The target is a HAD superfamily hydrolase from Haloarculaceae.

Target sequence: MAYETILFDMDGVLLTGYHTDPDVYRQAAAATLADFGIDYDGVPPGLVRPDDVAEIRTTCDDLGLAAAPAWAYRERAATDLENERIVAGDRVPFEDTAVLSALAGDRTLAIVSNNRQGTVRFAADYFDWPVEIARGRYPTLSEFGRRKPDGHLLRWTLDRLGTDDALFVGDRRSDVEAAHRVGIDTALLSRDDVPDGDPEPTHHIESLSELPDLL

Starting binder sequence: MSDYDDFEKELRQFKKLIKKLSSKQAKPTKKAFKSLLKDLEKDDFVDDKDIIKMIREFIEELEEFLERREKR

Co-folded model of the target and the binder:
């Protein structure tokens, strides 16, 4: 019997849409500036979709803000906004998530996502997904810097589950890379075209309904 | 070594800066960190009680900071 645990990415795998709407981040940045009392024309790109922690720090330094609290606030605001959109029906489970109940009968399931912890936990509860752990990133600079393809989120989750006998199901190259770094197998889910590349996934699938065939 | 090692370092650096926060920064900071604490307390899989305790103490320091500024 293969894989004691199956871990899933969330965006584009369990939940429709491949990323948080950029307007969520624009509004979160605006709310951050407003509550910290910053007078700024528009919103700074480094609080909307920064590439890395250094951009966040530079942006906050330029605004006279302490980066860690400003970022924590911005992440909180983005979480609240995204969760409202989920409640409104803007993002829903894919139909093939119906397979999760059967999979959970024989093995442990988990979510490992680059999305914010408050949204990942909310979605798992709201849609009643049968997961033991729903792990996103906490609203800190260090967690932002440790997003996939870094192995941190996967390693942390596997340690809590007490097993390395696992399959990670993701839809992006960063998912395959993160799994490779922690030494577990991957199923690359191609709902649309996904670029070939290294490292190769262990399995290629086009639907979550194919997962029972791999076990 | 703790899975939260980088997180602990981040919190320790921020605690050093608390004395330099303005009242404008302290209020939204407290709001954000209370939300973080709720997330950590809701996540049954979080087993690092020292991190949760550290965040609680940080929030208490912010509350005391704000109370002193309001009484002046």
């Amino acid at each position: 019997m293969a894989y004691e645990t199956i871990l899933f990415d969330m965006d584009g795998v369990l939940l429709t849409g491949y990323h948080t709407d950029p307007d969520v981040y624009r509004q979160a940045a605006a709310a951050t500036l407003a509550d910290f009392g910053i007078d700024y024309d528009g919103v700074p790109p480094g609080l909307v979709r920064p590439d890395d922690v250094a951009e966040i720090r530079t942006t906050c330094d330029d605004l006279g803000l302490a980066a860690a609290p400003a970022w924590a606030y911005r992440e909180r605001a983005a979480t609240d906004l995204e969760n409202e959109r989920i409640v409104a029906g803007d993002r829903v489970p894919f139909e093939d998530t119906a397979v999760l109940s059967a999979l959970a009968g024989d093995r442990t399931l988990a979510i490992v996502s680059n999305n914010r912890q408050g949204t990942v936990r909310f979605a798992a509860d709201y849609f009643d997904w049968p997961v033991e752990i729903a792990r996103g990133r906490y609203p800190t600079l260090s967690e932002f810097g440790r997003r996939k393809p870094d192995g941190h989120l996967l390693r942390w989750t596997l340690d809590r589950l007490g097993t390395d006998d696992a399959l990670f199901v993701g839809d992006r190259r960063s998912d395959v890379e993160a799994a490779h770094r922690v030494g577990i197998d991957t199923a690359l889910l191609s709902r649309d075209d996904v670029p070939d590349g290294d490292p190769e996934p262990t399995h290629h699938i086009e639907s979550l309904s194919e997962l029972p065939d791999l076990l | 070594m703790s899975d939260y090692d980088d997180f602990e370092k981040e919190l320790r650096q921020f605690k050093k800066l608390i004395k330099k926060l303005s009242s404008k920064q302290a209020k939204p900071t407290k709001k954000a960190f209370k939300s973080l604490l709720k997330d950590l307390e809701k996540d049954d899989f979080v087993d690092d009680k020292d991190i949760i305790k550290m965040i609680r103490e940080f929030i208490e320091e912010l509350e005391e900071f704000l109370e002193r500024r309001e009484k002046r």

All structures and effects described here were predicted by computer, and no binding was measured.

## Candidate 1: positions 6, 7 and 10

Swapping D6Y, F7H and E10Y into the starting binder sharply decreased predicted affinity. Binder Asp6 had formed a salt bridge with target Arg146, Phe7 had rested on target Thr140, and Glu10 had hydrogen-bonded to the target backbone at Leu141 and Ser142. Removing both carboxylates may have cost these polar anchors, but no reliable pose emerged to confirm it.

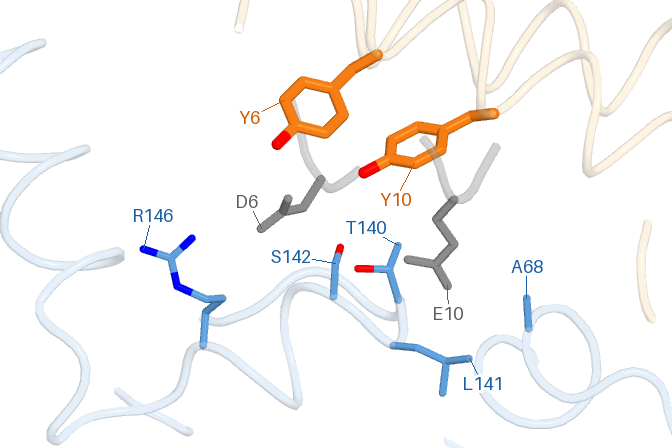
E10Y and D6Y near target Leu141, Ser142 and Arg146, with old side chains gray, new ones orange and target residues blue. Each close-up shows one of several predicted models, with close polar atoms joined by dashes; the text counts only contacts that most of the models share.

## Candidate 2: positions 3 and 29

D3L with T29S was favored by the calculation and became the current lead. Binder Asp3 had paired with target Arg160 but sat near the like-charged Asp159, whereas Leu3 lay against target Tyr138. Ser29 kept threonine's contact with target Pro69. Trading mixed electrostatics for a hydrophobic contact plausibly helped, although neither swap was tested alone.

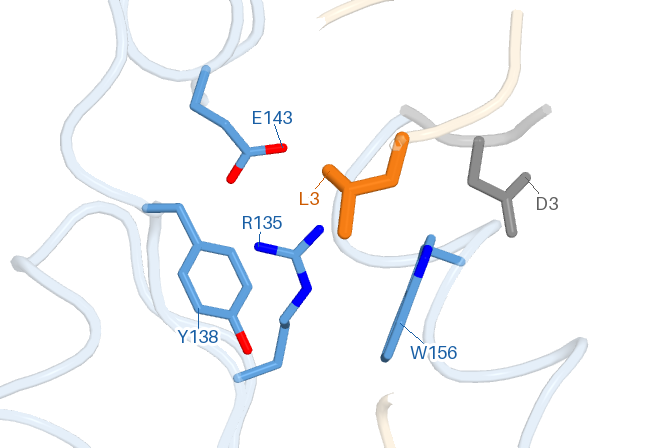
D3L with target Arg135, Tyr138, Glu143 and Trp156.

## Candidate 3: positions 3, 21 and 43

Together, L3Y, L21W and D43T were predicted to destabilize the complex severely. The binder docked differently, with Trp21 reaching target Phe36 and Tyr3 finding no stable partner. Binder Asp43 had hydrogen-bonded to target Gln117 and Tyr138 and paired with Arg121; neutral Thr43 did none of this, a likely part of the loss.

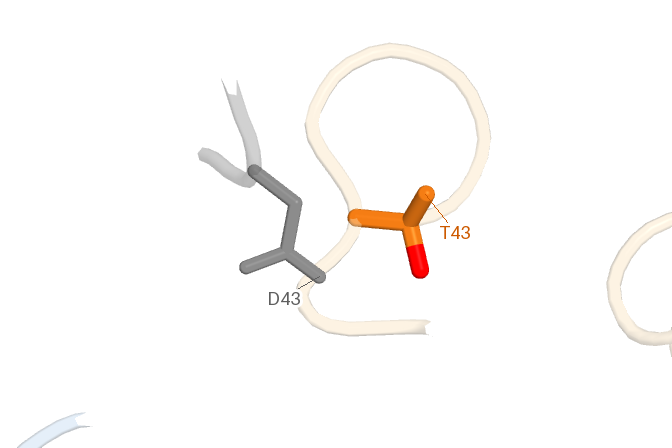
D43T, with no target residue near enough to draw.

## Candidate 4: positions 6, 39 and 42

D6E, D39M and K42R left predicted affinity essentially unchanged and were not kept. Binder Glu6 preserved the bridge to target Arg146 but approached the like-charged Glu143. Met39 gave up a bridge to target Arg121 for packing against Gln117, Tyr138 and Pro139, while binder Arg42 made a backbone hydrogen bond with Arg121. Gains and losses may have cancelled.

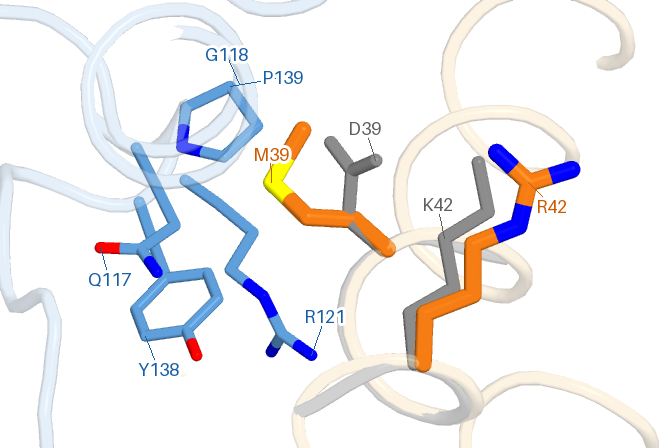
D39M and K42R with target Gln117, Arg121, Tyr138 and Pro139.

## Candidate 5: positions 6 and 39

The calculation strongly disfavored D6E paired with D39Y. Binder Glu6 retained aspartate's contacts, while Tyr39 exchanged target Arg121 for Gly118, Tyr138 and Pro139. Since the previous candidate had tolerated losing that salt bridge, the bulky, rigid ring was the likelier problem.

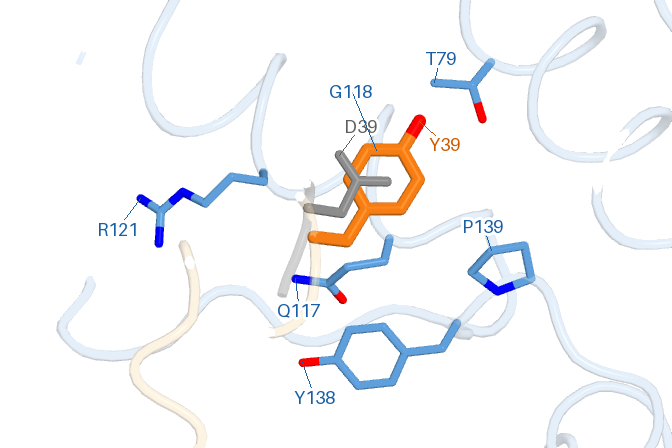
D39Y with target Gly118, Arg121, Tyr138 and Pro139.

## Candidate 6: positions 36, 43 and 45

With L36F, D43P and F45M, predicted affinity fell steeply. Binder Leu36 had touched target Pro139, and Phe45 had lain against target Ile133, Ala134 and Trp156. Proline removed the Asp43 carboxylate and could also have distorted the end of the binder's second helix. Without a dependable pose, the cause stayed uncertain.

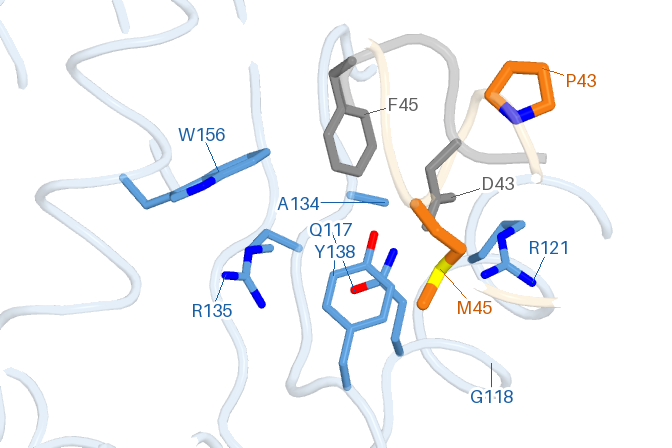
F45M and D43P near target Gln117, Arg121, Tyr138 and Trp156.

## Candidate 7: positions 25, 29 and 39

Q25S, S29I and D39R were heavily disfavored by the calculation. In a different pose, binder Ser25 lost glutamine's hold on target Phe36, Gly64 and Leu65, and Ile29 left target Pro69. Arg39, perhaps repelled by target Arg121, paired with target Asp80 instead. That new salt bridge evidently could not compensate.

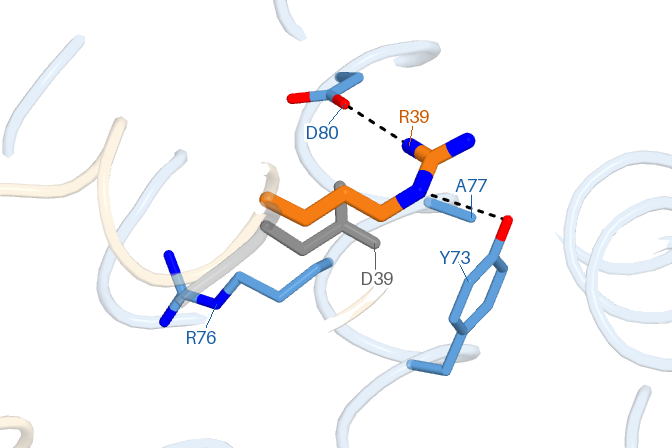
D39R with target Tyr73, Arg76, Ala77 and Asp80.

## Candidate 8: positions 7 and 10

F7Y plus E10T brought a large decrease in predicted affinity. Binder Phe7 had nestled against target Tyr138 and Thr140, and Glu10 had reached the backbone of target Leu141 and Ser142. Threonine was probably too short for those hydrogen bonds, but no trustworthy pose showed which swap mattered.

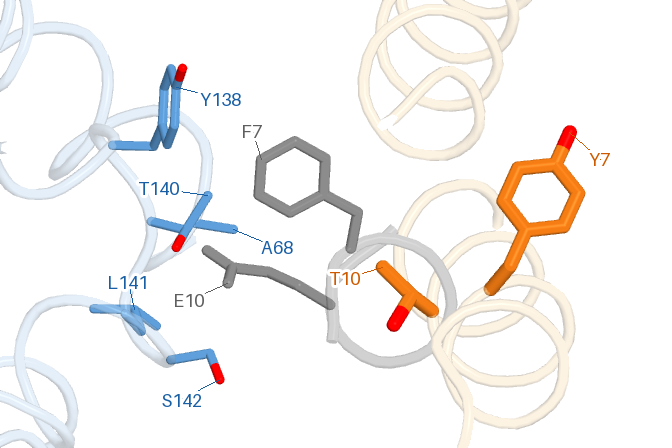
E10T and F7Y near target Tyr138, Thr140, Leu141 and Ser142.

## Candidate 9: positions 10 and 28

Combining E10S and P28Y was predicted to destabilize the complex greatly. Besides shortening binder Glu10, this put a large ring where compact Pro28 had fitted against target Asp35, Phe36 and Tyr73. Either could have hurt, and the pose was too uncertain to interpret.

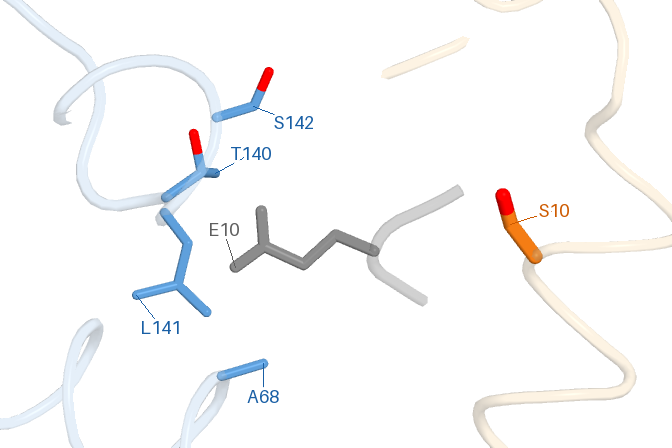
E10S near target Ala68, Thr140, Leu141 and Ser142.

## Candidate 10: positions 10 and 17

Predicted affinity dropped far below that of the current lead with E10Y and L17I. Binder Tyr10 hydrogen-bonded to the backbone of target Ala68, abandoning Leu141 and Ser142, and binder Ser29 lost target Pro69. Ile17, like leucine, only grazed target Ala66, suggesting that the tyrosine was the more disruptive swap.

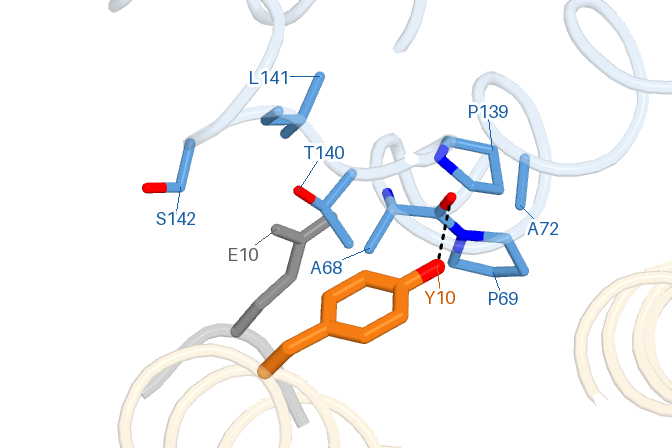
E10Y with target Ala68, Thr140, Leu141 and Ser142.

## Candidate 11: positions 28 and 45

The calculation strongly disfavored P28Y with F45S. As the binder shifted, Tyr28 kept target Phe36 but lost Asp35 and Tyr73. Small, polar Ser45 lost phenylalanine's contacts with target Ile133, Ala134 and Trp156. Poorer packing at both sites probably contributed.

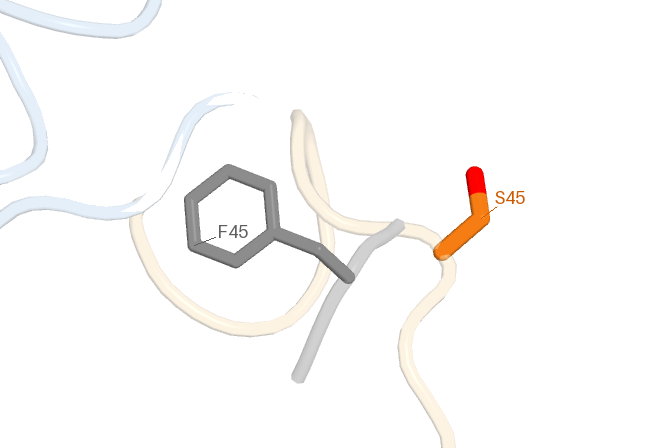
F45S, with no target residue within drawing range.

## Candidate 12: positions 10, 37 and 45

E10N, L37Y and F45L increased predicted affinity, and this candidate became the current lead. Binder Asn10 made no lasting target contact, nor did position 37 before or after, while Leu45 still covered target Ile133 and Trp156. The binder shifted: Leu3 and Asp6 lost contacts, but Ser35 gained a hydrogen bond to target Arg76 and Val46 met target Tyr138. Glu10 was thus dispensable in this arrangement, and the gain may have come from the repositioning.

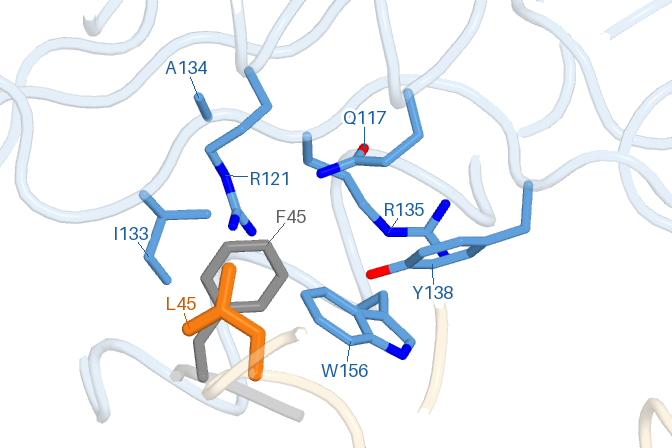
F45L with target Ile133, Ala134 and Trp156.

## Candidate 13: positions 24, 28 and 46

K24A, P28A and V46F were predicted to destabilize the complex markedly. Binder position 24 stayed peripheral, Ala28 kept proline's partners, and Phe46 added target Trp156 to valine's contact with Tyr138. These contacts did not explain the loss, though an accompanying shift pulled binder Met54 off target Tyr138 and broke the bridge from binder Asp50 to target Arg160.

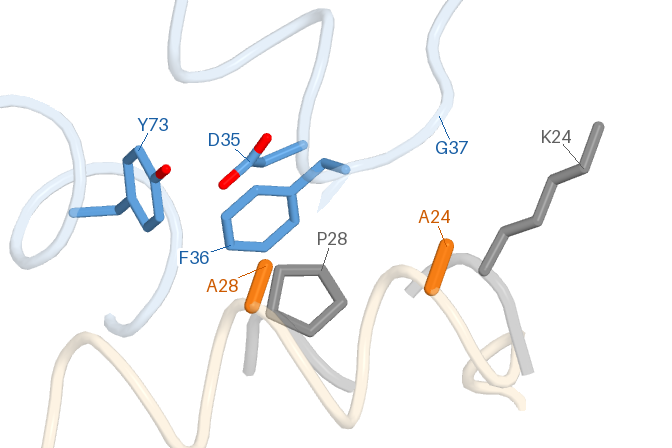
P28A and K24A with target Asp35, Phe36, Gly37 and Tyr73.

## Candidate 14: positions 6 and 42

The calculation favored D6E with K42R, and both were carried into the current lead. Neither binder position had held a persistent target contact; afterwards Glu6 still had none, and Arg42 merely brushed target Arg121. The contacts offered no clear reason for the gain.

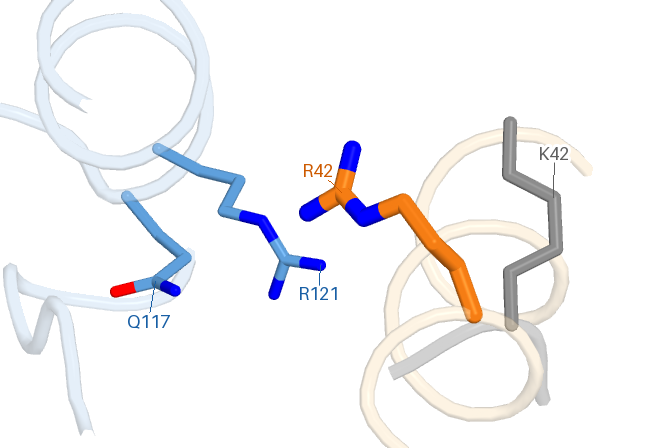
K42R with target Gln117 and Arg121.

## Candidate 15: positions 40 and 62

L40Q and L62H caused a steep decrease in predicted affinity. Binder His62 gained packing against target Ala66 and Pro69, but Gln40 lost leucine's contact with target Tyr138, and binder Asp43 lost its hydrogen bond to that residue. The aromatic ring probably needed a nonpolar neighbor, though histidine may also have contributed.

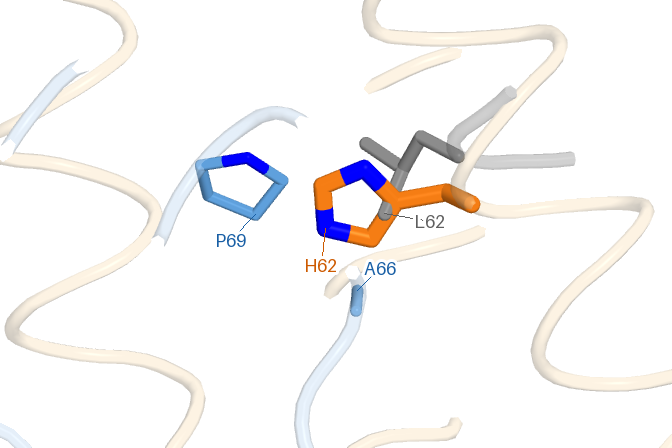
L62H with target Ala66 and Pro69.

## Candidate 16: positions 39 and 47

Predicted affinity decreased with D39M and D47E. Neither binder aspartate had been in stable contact with the target, and Glu47 remained free. Met39 reached target Arg76 and Pro139, but the binder shifted, detaching Gln25 from target Gly64 and Leu65. The new packing may have come at the expense of that anchor.

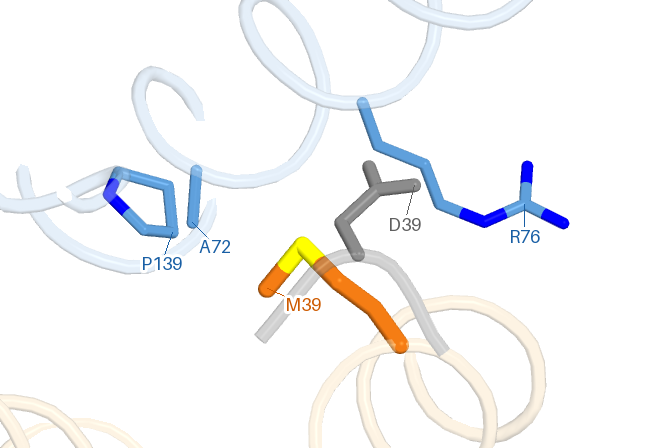
D39M with target Ala72, Arg76 and Pro139.

## Candidate 17: positions 50 and 54

D50M with M54L made no appreciable difference to predicted affinity, so the current lead stood. Binder Met50 settled against target Tyr138 and Trp156, where aspartate had only skimmed Trp156, and Leu54 reproduced methionine's contacts with target Tyr138 and Thr140. The extra hydrophobic contact brought no evident benefit.

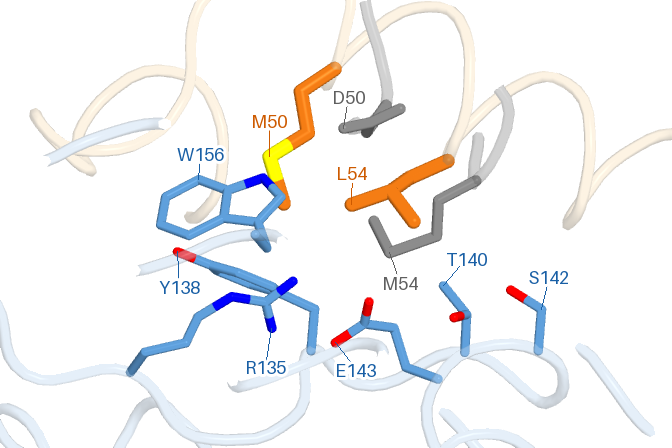
M54L and D50M with target Tyr138, Thr140 and Trp156.

## The overall design

Candidate 14 was the best overall, carrying D3L, D6E, E10N, T29S, L37Y, K42R and F45L. Its predicted affinity was far above the starting binder's, and its interface was modelled with confidence.

Final binder sequence: MSLYDEFEKNLRQFKKLIKKLSSKQAKPSKKAFKSLYKDLERDDLVDDKDIIKMIREFIEELEEFLERREKR

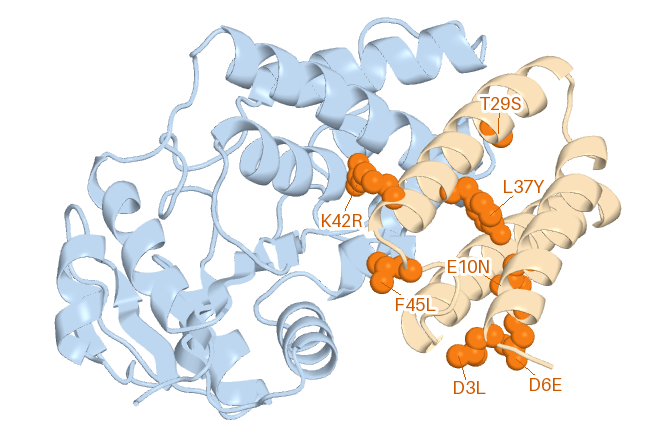
The final complex, with the target pale blue, the binder pale orange and changed side chains as orange spheres.

The predictions favored an interface carried by the binder's second and third helices and their connecting loop. Nonpolar side chains suited binder positions 36, 40, 45 and 54, covering target Pro139, Tyr138, Trp156 and Thr140. Compact Pro28 and Ser29 fitted target Phe36 and Pro69, while binder Phe58 and Phe65 covered the target stretch from Gly64 to Pro69.

Polar anchors completed the modelled fit: binder Asp43 with target Gln117, Arg121 and Tyr138, Gln25 with the Gly64 backbone, and Ser35 with Arg76. Binder Glu61 and Arg68 complemented the charges of target Arg57 and Asp61, although they were never varied.

The calculation disfavored candidates that removed Asp43, placed tyrosine at binder positions 10, 28 or 39, or put polar residues at 40 or 45. Because swaps always came in groups, these remained tendencies, and preserving existing anchors appeared more useful than simply adding contacts.